Engineer: The target is a PAS domain-containing protein from unclassified Leptolyngbya.

Target sequence: MMRIFAFLERDAILQQLIEGVIVTDVKGRITFVNDAASRLHGVAKLDVLPEDYSEMYHLYTEEGHPYPAAELPLSRAVLKDEVVKEARWRIRRSDGTEILVEGNARPVYDEQGRKIAAVLTLRAL

Starting minibinder: MDEIDEEELREELEDDFDAILAAIETALSDGFNDKDVEKIVETIAEMMEEEKEEILEEVEEEEQ

The predicted pose of the binder on its target:
């Protein structure tokens, strides 16, 4: 009984720790969305550019306003070369559920220092 | 949560992250060359490692 309960608690913690990952090319076009990111958003739309992130992925500020696309962590990483840590926002899914997530974003550089991609990681809170 | 062993949680996180990184590496090889995939995966691994330490700190604080 106690071991079964502890096992279920561990699973709940691990489910919260499953990382969503989104990758873009140098223009911020989404080229990859892993399964966890797809489940968190309820969508996995590719070829979405930064100006459309917020609308296509249904992103809102913690206060419930549409998240300004240019201020999104992934936009800042790909367009402004920023490293963004521990940003929080809400995802509103088509089924009416809403979750709070925390994420990190940064650009990726090749051996010559040229930007080749940007990455977003996120998890549910 | 109070019954979660930090060392067991760390091992399970590492296994989960390794599986995620392997799947990403495979999926990205269609859109990027091999060297770029390597750099992208390395960057994701660094991000996940930083988050792992933060997650383990949160679990430790909840036990107190």
């Amino acid at each position: 009984m106690m071991r079964i309960f502890a096992f279920l608690e561990r699973d709940a913690i691990l489910q919260q720790l499953i990382e969503g990952v989104i990758v873009t090319d140098v223009k911020g076009r989404i080229t990859f969305v892993n399964d966890a990111a797809s489940r968190l958003h309820g969508v996995a739309k590719l070829d979405v550019l930064p100006e459309d992130y917020s609308e296509m992925y249904h992103l809102y500020t913690e206060e419930g306003h549409p998240y300004p696309a240019a201020e999104l962590p992934l936009s800042r990483a790909v367009l402004k070369d920023e490293v963004v840590k521990e940003a929080r926002w809400r995802i509103r899914r088509s089924d009416g559920t809403e979750i709070l997530v925390e994420g990190n974003a940064r650009p990726v550089y090749d051996e010559q220092g040229r930007k080749i991609a940007a990455v977003l990681t996120l998890r549910a809170l | 949560m109070d019954e979660i062993d930090e060392e067991e949680l760390r091992e399970e996180l590492e296994d989960d992250f390794d599986a995620i990184l392997a799947a990403i590496e495979t999926a990205l090889s269609d859109g990027f060359n091999d060297k770029d995939v390597e750099k992208i995966v390395e960057t994701i691994a660094e991000m996940m490692e930083e988050e792992k330490e933060e997650i383990l700190e949160e679990v430790e604080e909840e036990e107190q």

Analyst: All structures and binding outcomes here are computed predictions, not measurements.

Engineer: What does E12D/K35E do?

Analyst: It comes out level with the start. The binder's shorter Asp12 keeps the salt bridge to target Arg10 and contact with target Leu14, while position 35 loses only a glancing touch on target Glu111.

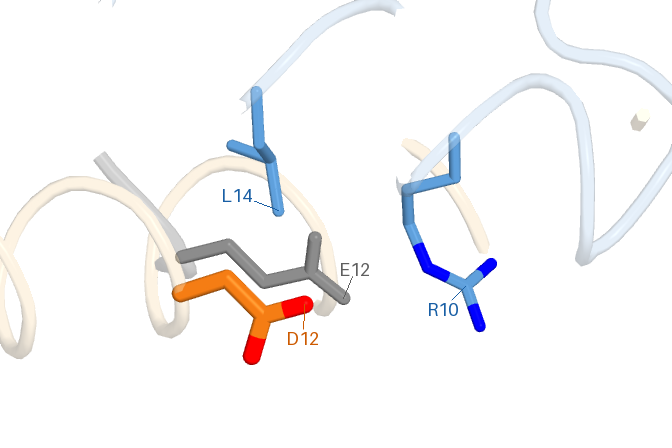
E12D beside target Arg10 and Leu14, with the old side chain gray, the new orange and target residues blue. The close-ups each come from a single predicted structure, whose polar contacts are dashed; the text goes by what most predictions agree on, which may be fewer bonds.

Engineer: And K35S?

Analyst: The calculation has no preference. Binder Ser35 also gives up the brush with target Glu111, which appears dispensable.

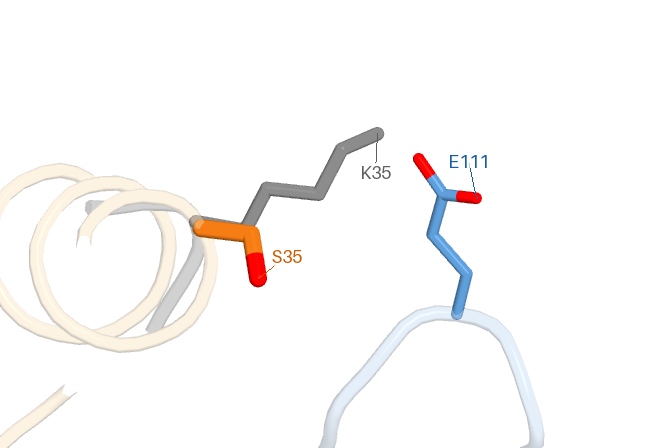
K35S beside target Glu111.

Engineer: How does K39L fare?

Analyst: It is comparable by the score. Binder Lys39 skims target residues 108 to 111 and Ile116. Leucine rests against target Asp110 and Ile116, without a net benefit.

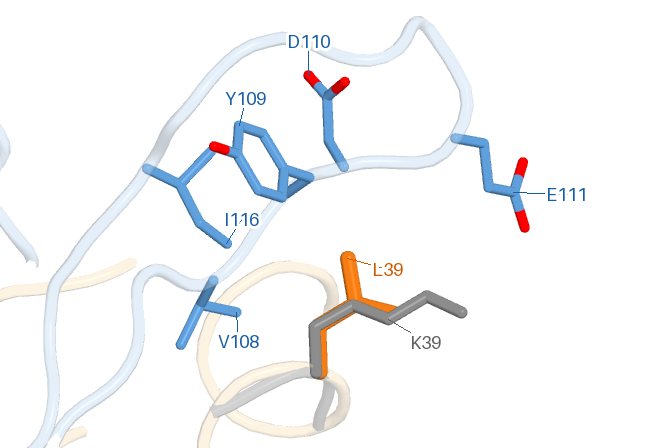
K39L with target Val108, Asp110 and Ile116.

Engineer: What about E50D?

Analyst: The prediction hardly moves. Shortening binder Glu50 removes salt bridges to target Lys85 and Arg106, though a new one between binder Glu51 and target Arg123 may compensate.

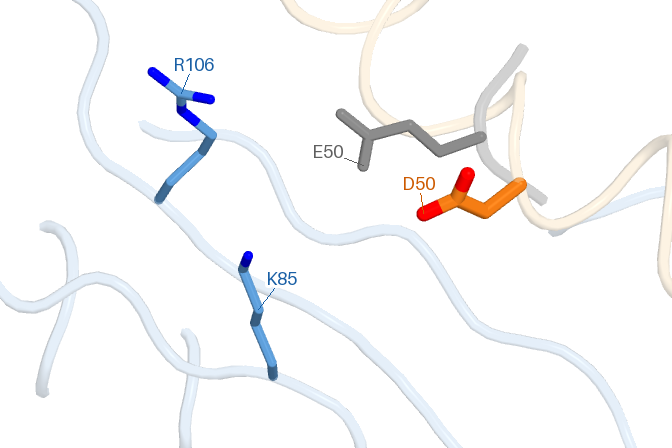
E50D near target Lys85 and Arg106.

Engineer: And E58M?

Analyst: It ties with the start. Binder Glu58 pairs with target Arg123, which methionine merely grazes, so that salt bridge seems to add little.

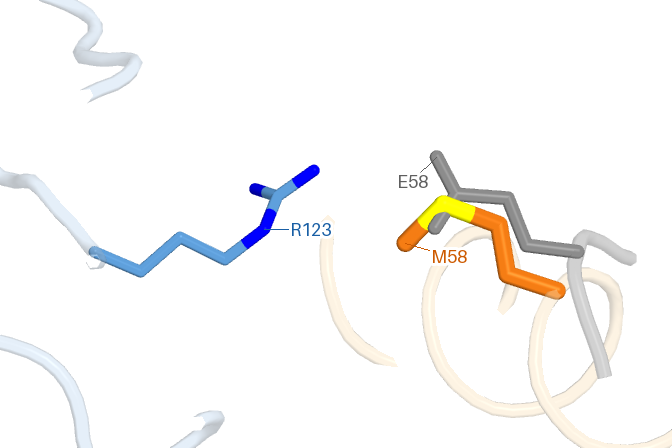
E58M beside target Arg123.

Engineer: What happens with E54K?

Analyst: This variant comes out ahead in the prediction and becomes the current lead. Glu54, on the binder's second helix, sits near the similarly charged target Glu86 and Glu102. Lysine forms salt bridges with them instead. Turning repulsion into attraction probably outweighs its closeness to the positive target Arg123.

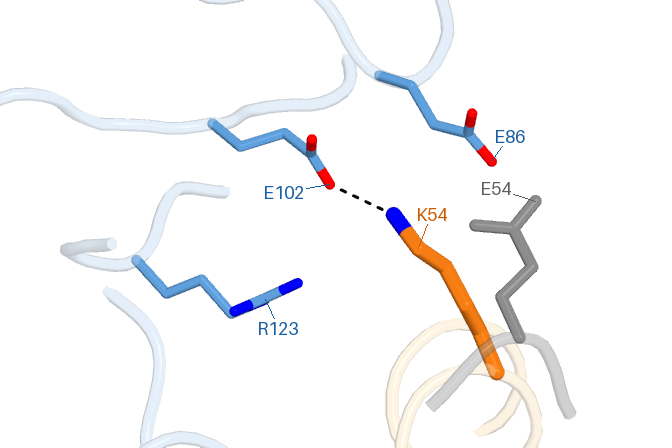
E54K with target Glu86, Glu102 and Arg123.

Engineer: Building on that, K39M/I44F?

Analyst: It is far inferior by the score. Binder Met39 loosens the contact with target Val108, and binder Phe44 meets target Val21 and Thr121, where isoleucine meets Val21 and Val119. The binder shifts, its Leu28 and Phe32 leaving target Val23 and Ala117. The ring may be too bulky against these strands, but neither replacement is tested alone.

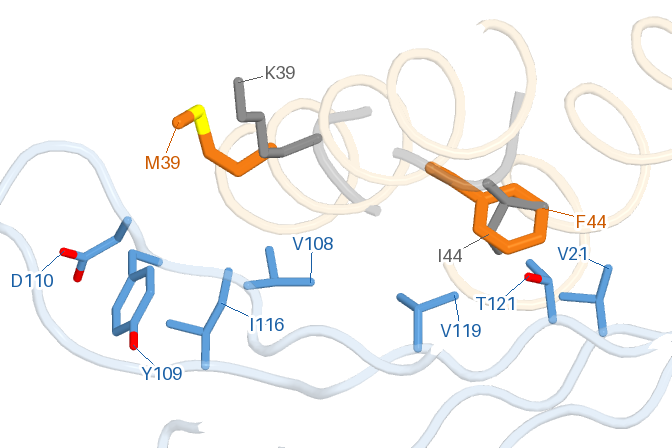
K39M/I44F with target Val21, Val108, Val119 and Thr121.

Engineer: How about F17L/E51T?

Analyst: It matches the current lead in the prediction. Either residue at binder position 17 only brushes target Leu17. Binder Thr51 hydrogen-bonds to target Glu19 and removes a like-charge pairing there, but forfeits the salt bridge to target Arg123, possibly an even trade.

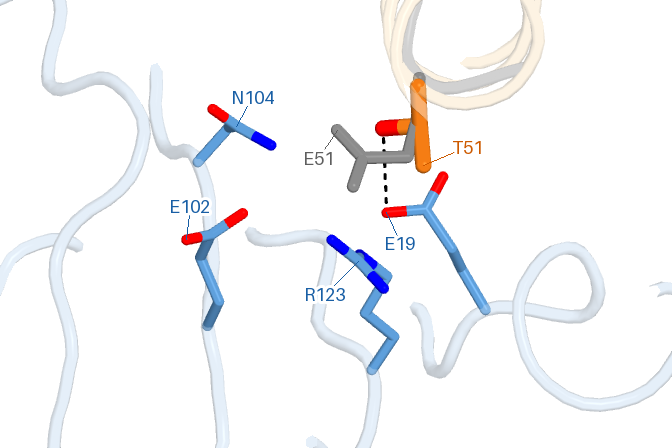
E51T with target Glu19, Glu102, Asn104 and Arg123.

Engineer: And I44A/E57K?

Analyst: The calculation favors it, and both replacements carry forward. Binder Ile44 lies against target Val21 and Val119, whereas alanine just reaches Val119. On the binder's first helix, Phe17, Ile20 and Ala23 gain contact with target Glu19, Val21 and Phe32, respectively, though other contacts lapse. A smaller residue may let the helices settle differently. Binder position 57 has no lasting contact before or after, but its charge reversal could still contribute.

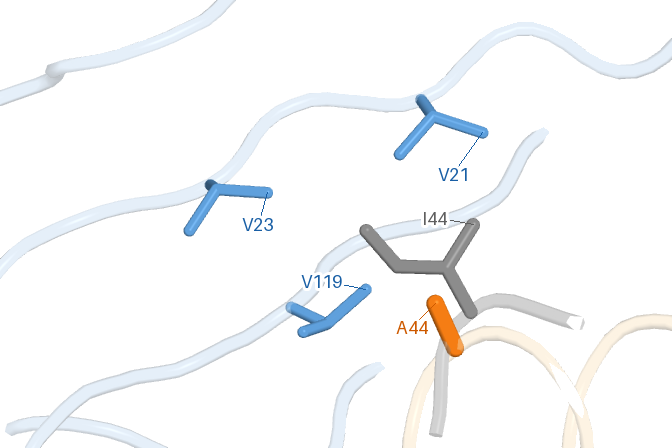
I44A with target Val21, Val23 and Val119.

Engineer: What does E3R/I4P give?

Analyst: An equivalent result by the score. The binder's opening loop moves from target Arg3 and Phe5 to target Arg10, Ile13 and Leu14, with no evident advantage.

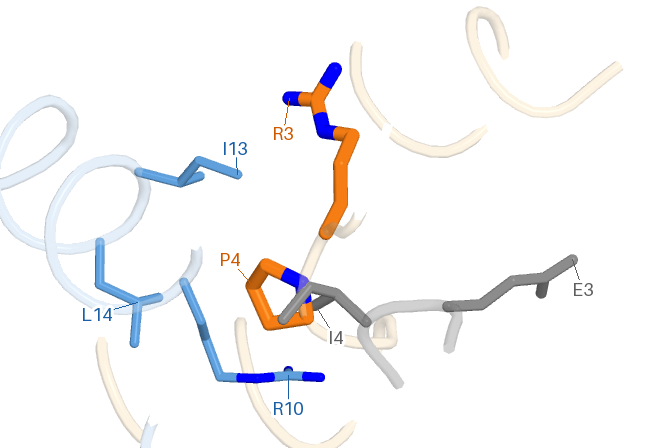
E3R/I4P near target Arg10, Ile13 and Leu14, with the old binder laid onto the new pose.

Engineer: And E50F?

Analyst: It comes out even. The binder loses Glu50's salt bridge to target Arg106, and the ring finds no stable partner. As with aspartate, that bridge looks optional.

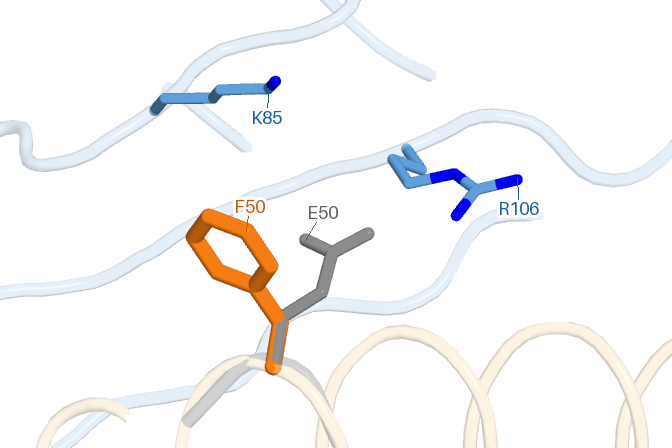
E50F near target Lys85 and Arg106.

Engineer: How does I40L/M47F do?

Analyst: It falls far behind in the prediction, and the binder cannot be placed reliably. In the current lead, Ile40 nestles against target Val23, Val108 and Ala117, while Met47 spans target residues 104 to 106, Val119 and Thr121. Different branching, or a rigid ring replacing a flexible chain, could spoil that fit. Either replacement or both may be responsible.

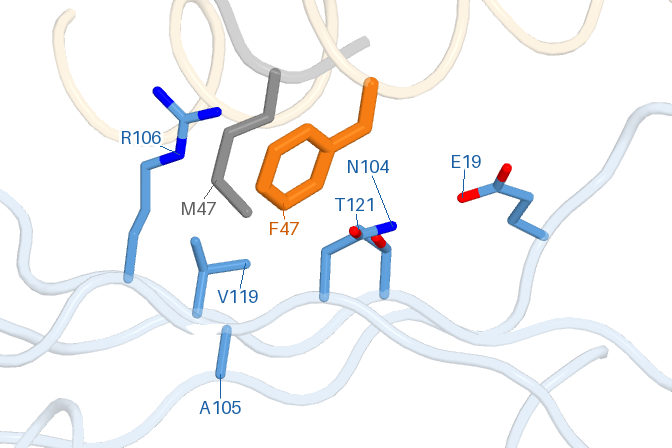
M47F with target Asn104, Ala105, Arg106, Val119 and Thr121.

Engineer: What about I20V?

Analyst: It is disfavored by the calculation. Ile20, on the binder's first helix, touches target Glu19 and Val21, while valine keeps only Val21. Isoleucine's extra reach seems useful.

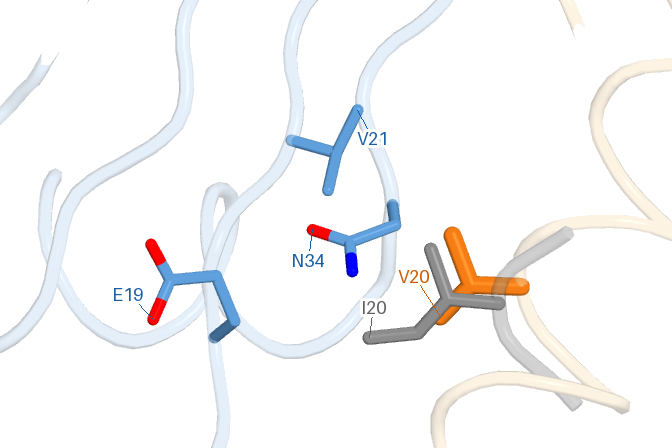
I20V with target Glu19, Val21 and Asn34.

Engineer: And G31Q/M48L?

Analyst: This variant is superior by the score and becomes the current lead. In the loop between the binder's helices, Gln31 reaches target Thr31, where glycine has no partner. Binder Leu48 leans on target Glu19, whereas methionine only grazes target Val21. Binder Leu28 and Phe32 also regain target Val23 and Ala117. Fuller packing may explain the gain, but the credit cannot be divided.

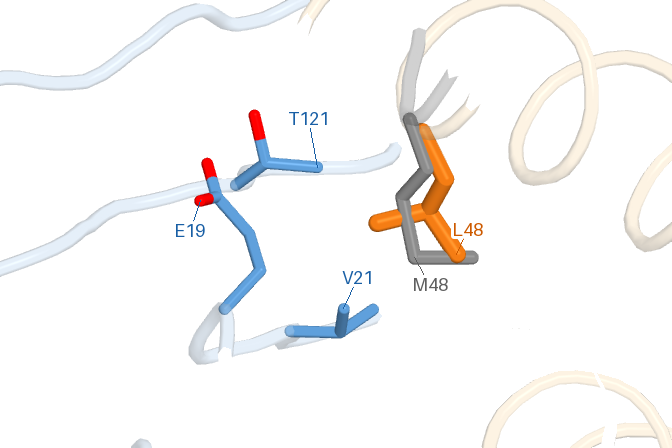
M48L with target Glu19, Val21 and Thr121.

Engineer: What comes of D18A/N33G?

Analyst: The calculation rates it about equal. Neither binder position engages the target steadily, before or after.

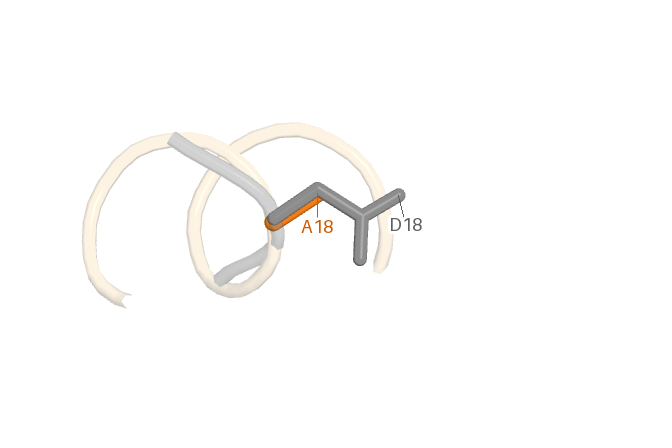
D18A, with no target residue close enough to draw.

Engineer: And D15A/E51Q?

Analyst: It is on a par by the score. Binder position 15 stays unengaged. Binder Gln51 retains the hydrogen bond to target Asn104, shedding both the repulsion from target Glu19 and the salt bridge to target Arg123.

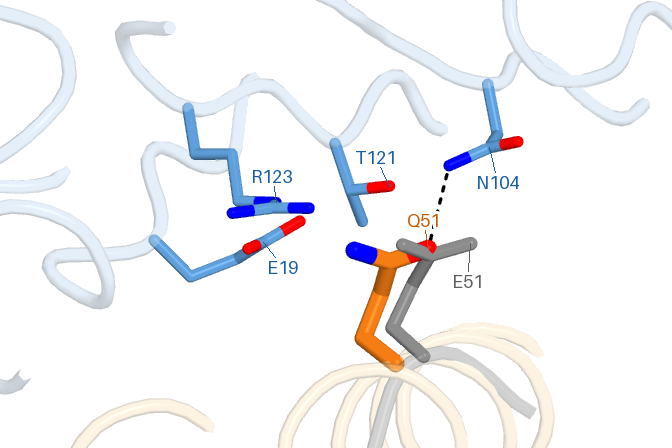
E51Q with target Glu19, Asn104, Thr121 and Arg123.

Engineer: What about E51Q alone?

Analyst: It also comes out level. Binder Gln51 now hydrogen-bonds to target Glu19 as well as Asn104, perhaps offsetting the lost salt bridge.

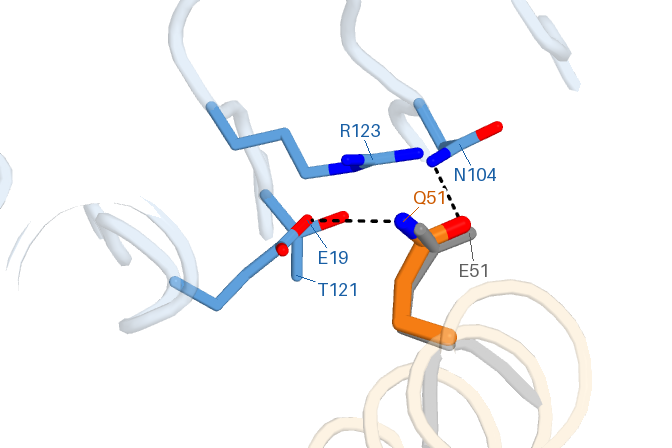
E51Q beside target Glu19, Asn104, Thr121 and Arg123.

Engineer: And T26D?

Analyst: The prediction is essentially unchanged. Neither residue at this spot on the binder's first helix holds a target contact.

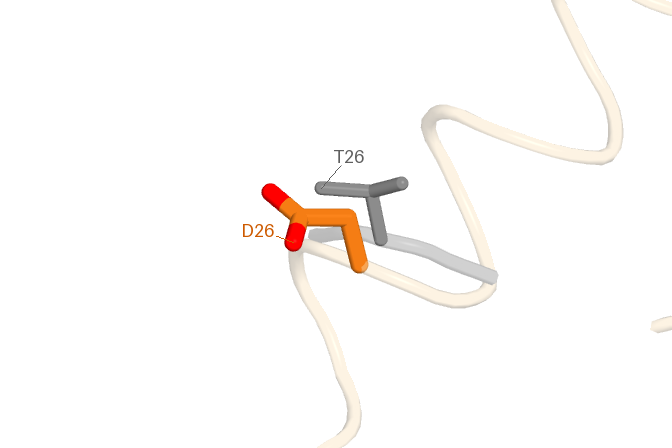
T26D, with no target residue near enough to show.

Engineer: Which design is best overall?

Analyst: The one carrying G31Q/I44A/M48L/E54K/E57K, which comes out far ahead of the start and has a confidently predicted interface.

Final sequence: MDEIDEEELREELEDDFDAILAAIETALSDQFNDKDVEKIVETAAEMLEEEKEKILKEVEEEEQ

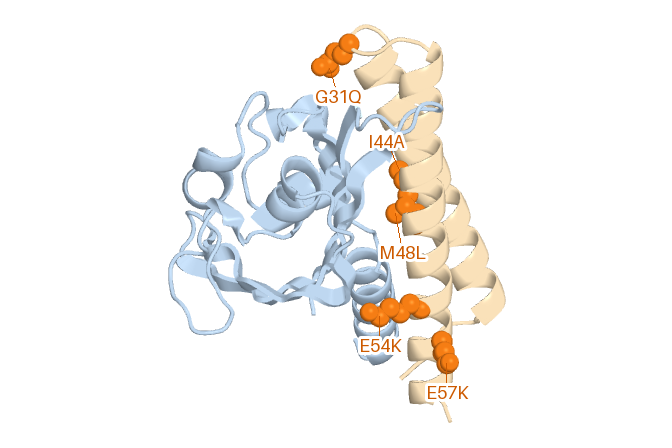
The final complex, with the target pale blue, the binder pale orange and side chains that differ from the start as orange spheres.

Engineer: What does this target want from a binder?

Analyst: The predictions favor closely fitted nonpolar side chains over the target's strands. On the binder's second helix, that means Ile40 and flexible Met47, with small Ala44 between them. On its first, Ile20 covers target Val21, Leu28 meets target Val23, and Ala23, Ile24 and Ala27 gather around target Phe32. Binder Gln31 and Leu48, favored as a pair, add packing at target Thr31 and Glu19.

The clearest single preference is a positive residue at binder position 54, facing target Glu86 and Glu102. Salt bridges from binder positions 50, 51 and 58 appear individually replaceable. The predictions argue against an acid at binder position 54 or shortening Ile20. They also suggest avoiding aromatic rings at binder positions 44 and 47, although each of those results involves a second replacement.